# Antibody Fv design against Campylobacterales helicase IV

The target is helicase IV from Campylobacterales, possibly a single domain of the full protein.

Target sequence: MGRELLCNENFINEIVKASEKSSKKEQKEDFREKFKAEYRTNDGHYVRSRAELVIANWLFTEGIAYAYEKKVPIKEDVYCDFYIPKGKIYIEFWGYVDDEAYIKRKEQKIELYKKYGLNLIEIDNDKIGNLDDYLPKELLKFGVSLNL

The binding site centres on a target loop running from G95 to D99, with an aromatic and aliphatic start and an acidic end. Around it lie E100 in the following helix, the R48–A51 stretch and the N125–G129 loop.

Starting binder: VH: QVQLVQSGAEVKKPGASVKVSCKASGYTFTSFSISWVRQAPGQGIEWMGWIRPYTGETNYAQKVQGRVTMTTDRSTSTAYMDLRSLRSDDTAVYYCARLPLIIDDNYPDEVYKDVWGQGTTVTVSS VL: DVVMTQSPLSLPVTLGQPASISCRSSQSLPEWLLALSHNWFQQRPGQSPRRLIYKASNRDSGVPDRFSGSGSGTDFTLKISRVEAEDVGFYYCMQFLNGLLTFGGGTKVEIK

Modelled complex:
């Protein structure tokens, strides 16, 4: 189940249950094979990907409170990856996925953030490897300073 | 049966152009990008670019930037690669491929497999 | 610019013996991200390429389990545990990053 669950038929059909069954089907009997598991953050949360783990741990290390997979308070039924109450900032991580359905849903979601005037920080594969150089500047745009 | 079928071999003179076709079948043509690579005799694989059929967006390798144009025809599910101002070092076998281009560990493991055309030999000689 | 450095360029092997091919990425991204973008392809003589390994270590469907992939830092390895006659051909690593596909130079596997 990808973080773009909204682009995945399983999530759209409320397939959290199917996602769990898919995870069980992917379990391997070989002890040396890695099992898919949620990643545990340094502050005790579980997230769905390594990229999300990196973001969550960065926020925790910087002392920034956040909510994971929060429903965005708009008419449409969408969830952000992270929400920072200070500054009312939404964070979305976008992995590269060459799939028309995924790309359309990504574009639609970005347009929703624009439509409702919400504070959005986007992180892609290029930015995820260098959050120390990227996130402080983006946070400052929305009034969140790391140096008080 | 997912298939990519390419046009036949071409012999060209330096300075000419070549247009190779790649007809897709067995899947929704607009859903995924088509990549083009080439392989000169005795050489490795060189990526030339990709095209997204649903938007027409392209990305070209620097070495061929300015000389290549990639297009699609959705009504025939066909991708095209047009290489202009041919030189002798453009002699190669040209392949189209549908390659899964995914860098996201939350995206479901392997929903689709790579599919390659049979290759089109282009010979550029005086 | 990403450079994929593959070694050896030529790998003569004895049937039934192991083979190992290395590929190094010039990118300085985290290992887990490089791994997600890392693939191995096989090209048998006279044939189109086919993918063997994706996400550094996952075998594609239909690929025999004698093929395995691994990574450490920017270094990635394809291993064939017991080489068979049908394994003759060229092997390429490939990385898809920043909208670009970059292939390694290739390794020719041949029987001694």

The binder is an antibody Fv. Its residues are marked HC (heavy chain) or LC (light chain), and unmarked residues belong to the target. Numbering is sequential along each chain. Each variant is built on and compared with the reference, the best design at that point. All structures and binding outcomes here are computed predictions, and none is an experimental measurement.

## LC L33Y

LC L33, in CDR-L1, packs against N125. The predicted consequence of LC L33Y is greatly weakened binding. The variant has no reliable pose, so its contacts cannot be read. A tyrosine ring may be too large for the space beside N125. The starting design remains the reference.

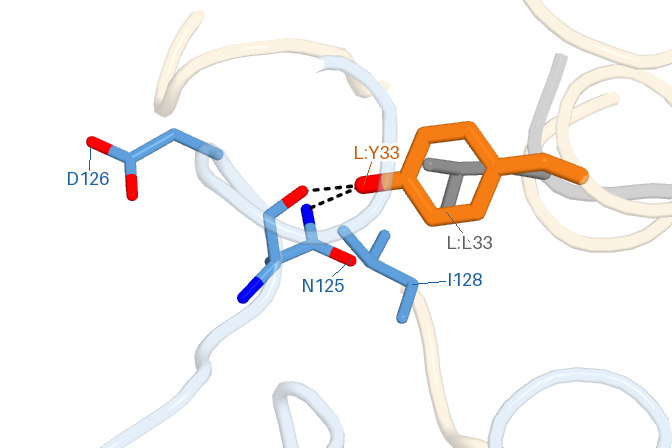
LC L33Y beside target N125, D126 and I128, with the old side chain in gray, the new one in orange and target residues in blue. In every panel, a dashed line is a polar contact in that particular model; some don't hold up in repeat predictions, and the text doesn't count them.

## HC P108L

HC P108, in CDR-H3, makes no consistent contact with the target. The binder with HC P108L is a weaker predicted hit than the reference. The leucine only grazes Q27, and the pose shifts. HC L101 gains packing on Y96 and HC R52 on I103, but HC F32 leaves D99, HC N106 leaves R3, and HC Y112 loses its hydrogen bond to the D98 backbone. Proline restricts the backbone, so it probably helps shape CDR-H3. The edit is dropped.

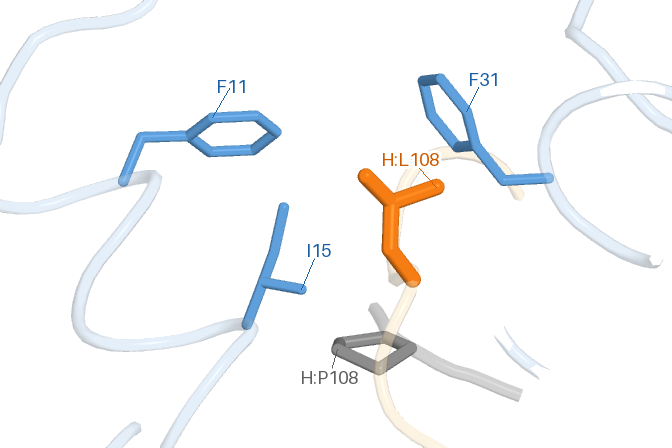
HC P108L with target F11, I15 and F31, the old binder laid onto the new pose.

## HC T30Y + HC N106W + HC Y112L

HC T30, in CDR-H1, hydrogen-bonds to E100. In CDR-H3, HC N106 packs on R3 and R48, and HC Y112 hydrogen-bonds to the D98 backbone. This variant is predicted to lose affinity. HC Y30 merely packs on E100, HC W106 keeps only R48, and HC L112 has no lasting contact. The pose shifts, with HC S31 gaining a hydrogen bond to E100 and HC F32 leaving D99. Giving up the original hydrogen bonds may be the cost, though the edits cannot be judged separately. None is kept.

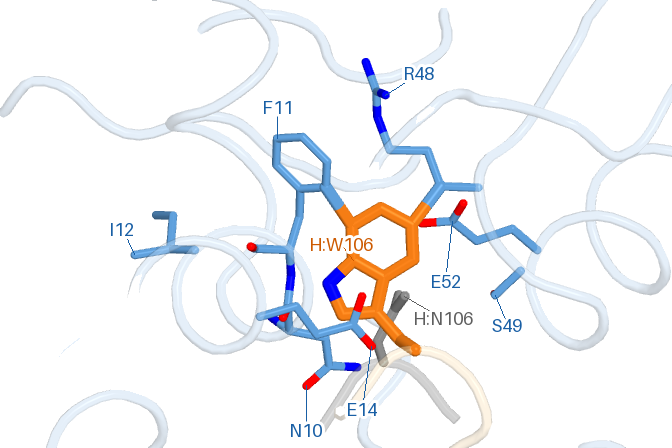
HC N106W among target N10, F11, I12, E14, R48, S49 and E52.

## HC D105E

HC D105, in CDR-H3, packs on S49 and hydrogen-bonds to the R50 backbone. Modelled binding under HC D105E is improved. The glutamate keeps both interactions and adds packing on R50, a hydrogen bond to Y39 and another from its own backbone to K36. Elsewhere, HC R52 gains packing on I103, while HC I103 loses its packing on N125 and HC N106 on R3. The extra methylene likely lets the same negative charge settle better at the start of the R50 helix, where backbone NH groups suit a carboxylate. This variant becomes the reference.

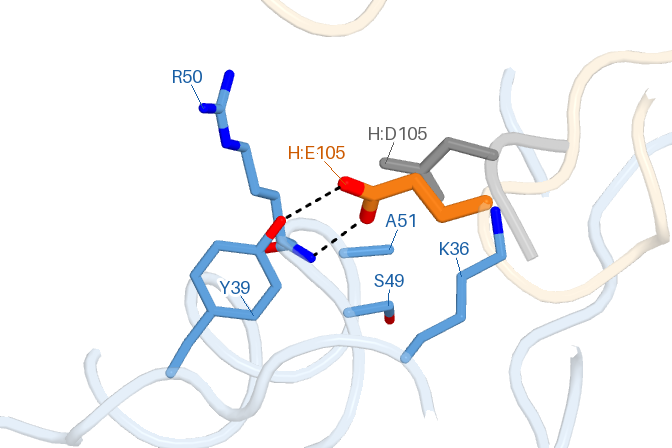
HC D105E with target K36, Y39, S49, R50 and A51.

## LC W32L

LC W32, in CDR-L1, lies against R50, A51 and I128. With LC W32L in place, the binder is predicted to underperform the reference by a wide margin. No dependable pose emerges. The broad indole ring spans two separate segments of the target, and leucine is probably too small to do the same. The tryptophan stays.

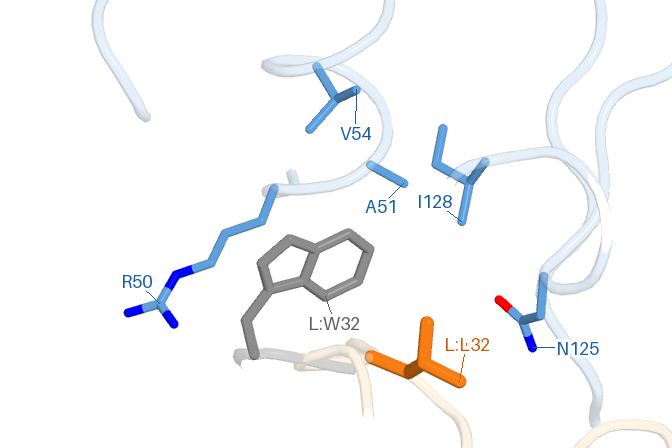
LC W32L near target R50, A51, V54, N125 and I128, the variant laid onto the earlier design's pose.

## HC F32Y + HC R52H + HC V111Y

HC F32, in CDR-H1, packs on D99. HC R52, in CDR-H2, forms a salt bridge with D98, hydrogen-bonds to Y96 and packs on I103. HC V111, in CDR-H3, has no regular target contact. Together the edits sharply weaken predicted binding, and the model cannot place the variant with confidence. Chemistry points to HC R52H, since histidine is shorter than arginine and mostly uncharged, but this variant does not isolate it. The reference is unchanged.

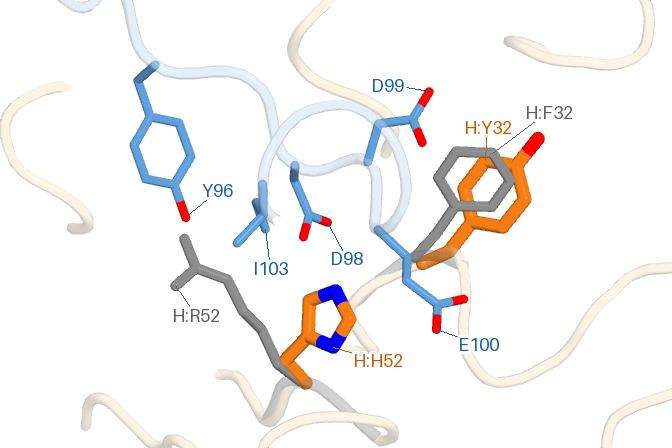
HC R52H and HC F32Y near target Y96, D98, D99, E100 and I103, the variant laid onto the earlier design's pose.

## HC L101I + HC Y107F + LC P30G

In CDR-H3, HC L101 shares a backbone-to-backbone hydrogen bond with D98, and HC Y107 packs on V97 and D99 while hydrogen-bonding to D99. LC P30, in CDR-L1, rests on G129. The binder with these edits is a weaker computed hit than the reference. HC I101 keeps the backbone bond and touches Y96. HC F107 packs on V97 and Y102 but has no hydroxyl for D99, and LC G30 loses contact. The missing hydroxyl, a looser CDR-L1 or the branching of isoleucine could each contribute. All three are discarded.

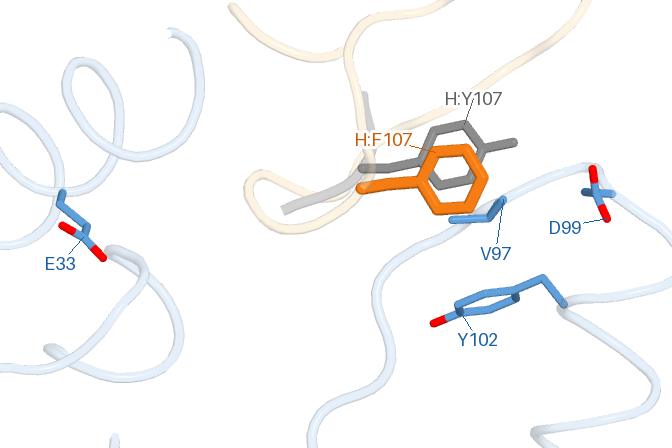
HC Y107F with target E33, V97, D99 and Y102.

## HC N106F + HC E110K + HC V111Y

In the reference, HC N106 only brushes K36, R48 and S49, while HC E110 and HC V111 make no sustained contact. This CDR-H3 variant gains predicted affinity. HC F106 packs into a patch formed by R3, C7, F35, R48 and S49, whereas HC K110 and HC Y111 stay off the target. HC L101 now packs on D98, and HC I103 packs on N125 again. HC E105 trades its hydrogen bond with Y39 for one to the A51 backbone, and HC D104 loses one to Y102.

The phenyl ring is a plausible source of the gain, since it suits nonpolar side chains and the flanks of arginines. The other edits may act indirectly, however. Tryptophan at HC 106 did not engage the whole patch, albeit with different companion edits. All three edits enter the new reference.

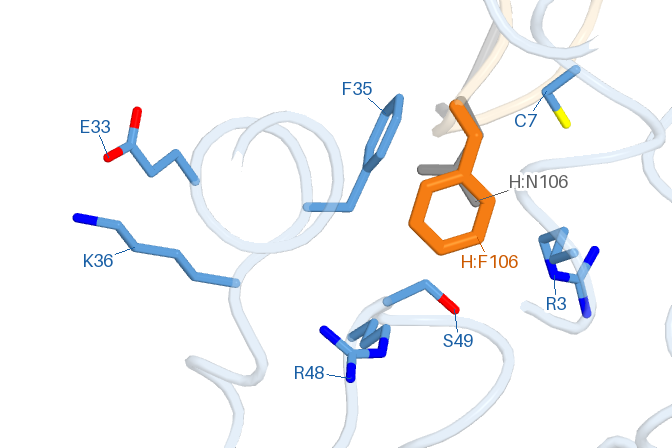
HC N106F among target R3, C7, E33, F35, K36, R48 and S49.

## HC F32Y + HC R52H + LC N98H

HC F32 sits on D99, HC R52 engages Y96, D98 and I103, and LC N98, in CDR-L3, lightly touches D126. Predicted binding under these edits is severely impaired. The binder adopts a different pose, with HC Y32 on Y96, HC H52 hydrogen-bonded to D124 and LC H98 paired backbone to backbone with G129. Both variants containing HC F32Y + HC R52H thus lose the original pose, perhaps because the salt bridge to D98 anchors it. The edits are not kept.

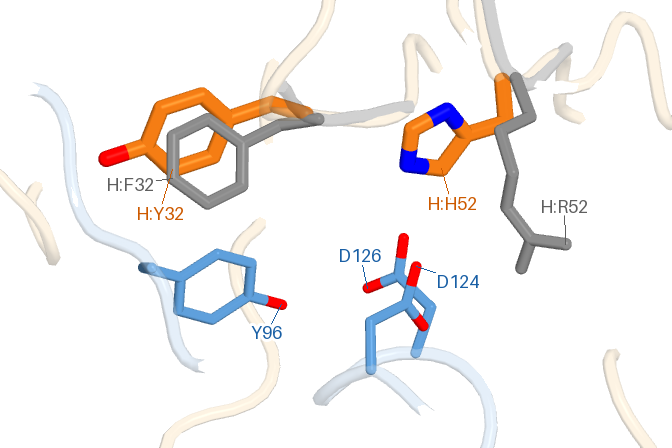
HC R52H and HC F32Y with target Y96, D124 and D126, the old binder laid onto the new pose.

## HC S31H + HC F32Y + HC Y111H

HC S31, in CDR-H1, makes a backbone-to-backbone hydrogen bond with E100. HC F32 packs on D99, and HC Y111 has no stable contact. With these edits in place, the binder roughly matches the reference in predicted binding. HC H31 keeps the backbone bond and adds packing on E100, HC Y32 stays on D99, and HC H111 grazes N10. Tyrosine appears tolerable at HC 32, which puts more suspicion on HC R52H in the earlier variants. The reference stands.

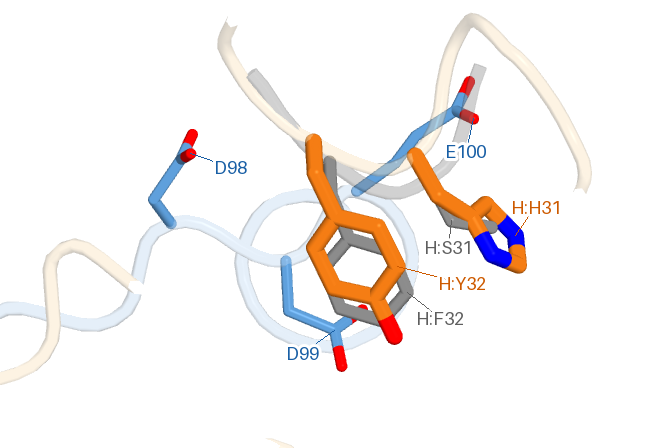
HC S31H and HC F32Y beside target D98, D99 and E100.

## LC N98H

LC N98 makes only glancing contact with D126. The predicted consequence of LC N98H alone is preserved binding. The histidine hydrogen-bonds to D126, but a bond at the rim may do little more than replace one to water. The edit is not adopted, and it seems an unlikely cause of the earlier change of pose.

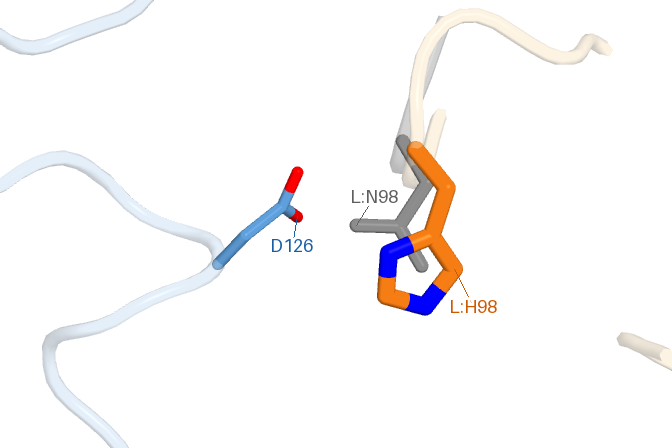
LC N98H beside target D126.

## HC L101S

HC L101 packs on D98 as well as bonding to its backbone. The binder with HC L101S is a weaker predicted hit than the reference. Serine keeps the backbone bond and contacts Y96 in place of the D98 packing. The pose shifts, and packing is lost between HC I103 and N125, LC P30 and G129, and LC W32 and I128. Leucine may act as a spacer that seats the binder against the N125–G129 loop, so it is retained.

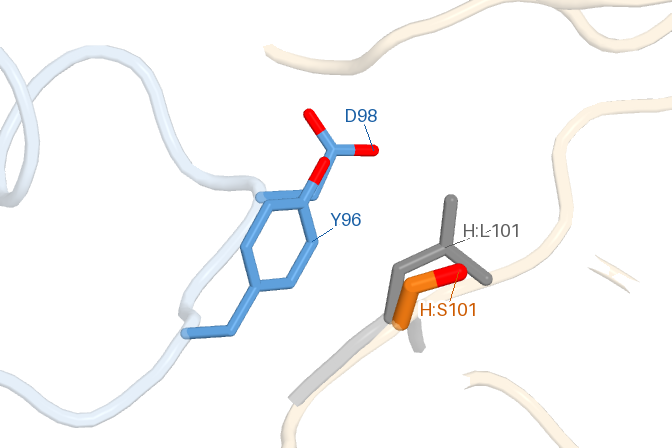
HC L101S with target Y96 and D98.

## HC F32V + HC Y111N + LC L33T

HC F32 packs on D99 and LC L33 on N125, while HC Y111 has no settled contact. This variant is expected to lose a great deal of affinity. HC V32 just reaches D98, LC T33 only skims I128, and HC N111 stays clear of the target. Shrinking two packing residues probably leaves gaps on both sides of the interface, though the blame cannot be divided. The reference holds.

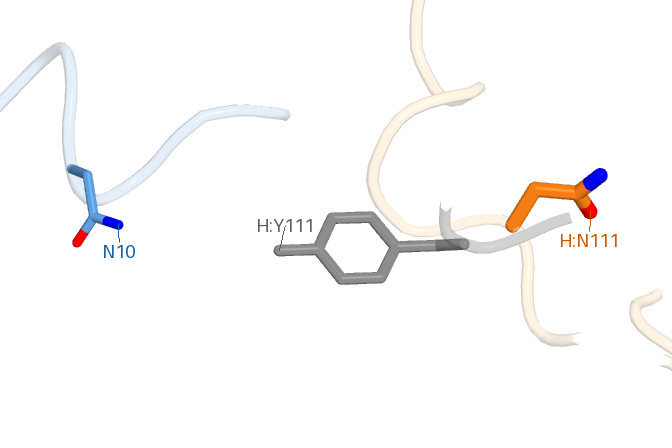
HC Y111N near target N10.

## HC L101F

HC L101 meets D98 through both packing and a backbone bond. Computed binding under HC L101F is impaired. Phenylalanine keeps the backbone bond but packs on Y96 instead, and the packing of HC I103 on N125 and LC W32 on I128 is lost. Serine loses these too, and isoleucine also appears in a weaker variant, suggesting that leucine's shape matters more than size or hydrophobicity alone. The edit is dropped.

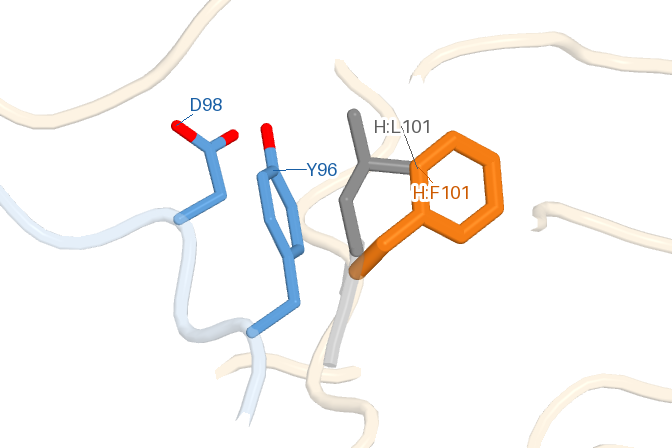
HC L101F with target Y96 and D98.

## Resulting design

The best design carries HC D105E + HC N106F + HC E110K + HC V111Y. Its interface is modelled with confidence, and its predicted binding is far better than that of the starting design.

Final binder: VH: QVQLVQSGAEVKKPGASVKVSCKASGYTFTSFSISWVRQAPGQGIEWMGWIRPYTGETNYAQKVQGRVTMTTDRSTSTAYMDLRSLRSDDTAVYYCARLPLIIDEFYPDKYYKDVWGQGTTVTVSS VL: DVVMTQSPLSLPVTLGQPASISCRSSQSLPEWLLALSHNWFQQRPGQSPRRLIYKASNRDSGVPDRFSGSGSGTDFTLKISRVEAEDVGFYYCMQFLNGLLTFGGGTKVEIK

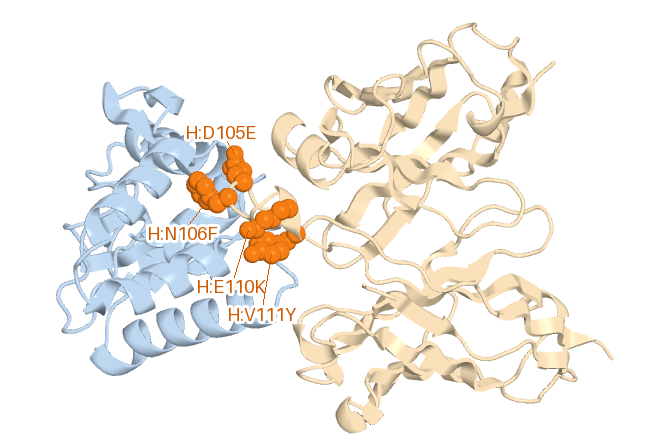
The final complex, with the target in pale blue, the binder in pale orange and the side chains that differ from the start as orange spheres.

## What the target wants from a binder

The predictions favor a binder that grips the G95–E100 stretch. HC S31, HC L101 and HC I103 pair with its backbone, while HC T30, HC S33 and HC Y107 offer hydroxyls to E100, D98 and D99. HC 52 appears to need arginine's reach and charge for D98. Leucine is preferred at HC 101, and an aromatic ring, phenylalanine or tyrosine, at HC 32.

Around that core, the predictions favor glutamate at HC 105 for S49–A51 and, with less certainty, phenylalanine at HC 106 for the R3, C7, F35 and R48 patch. On the light chain they favor tryptophan at LC 32 across R50, A51 and I128, and leucine at LC 33 against N125.

The changes to avoid are shrinking LC W32, resizing HC L101 or LC L33, and probably replacing HC R52 or removing hydrogen bonds to the acidic stretch. HC P108 is worth keeping although it has no steady target contact. Extra rim contacts at HC 31 or LC 98 bring no clear predicted gain.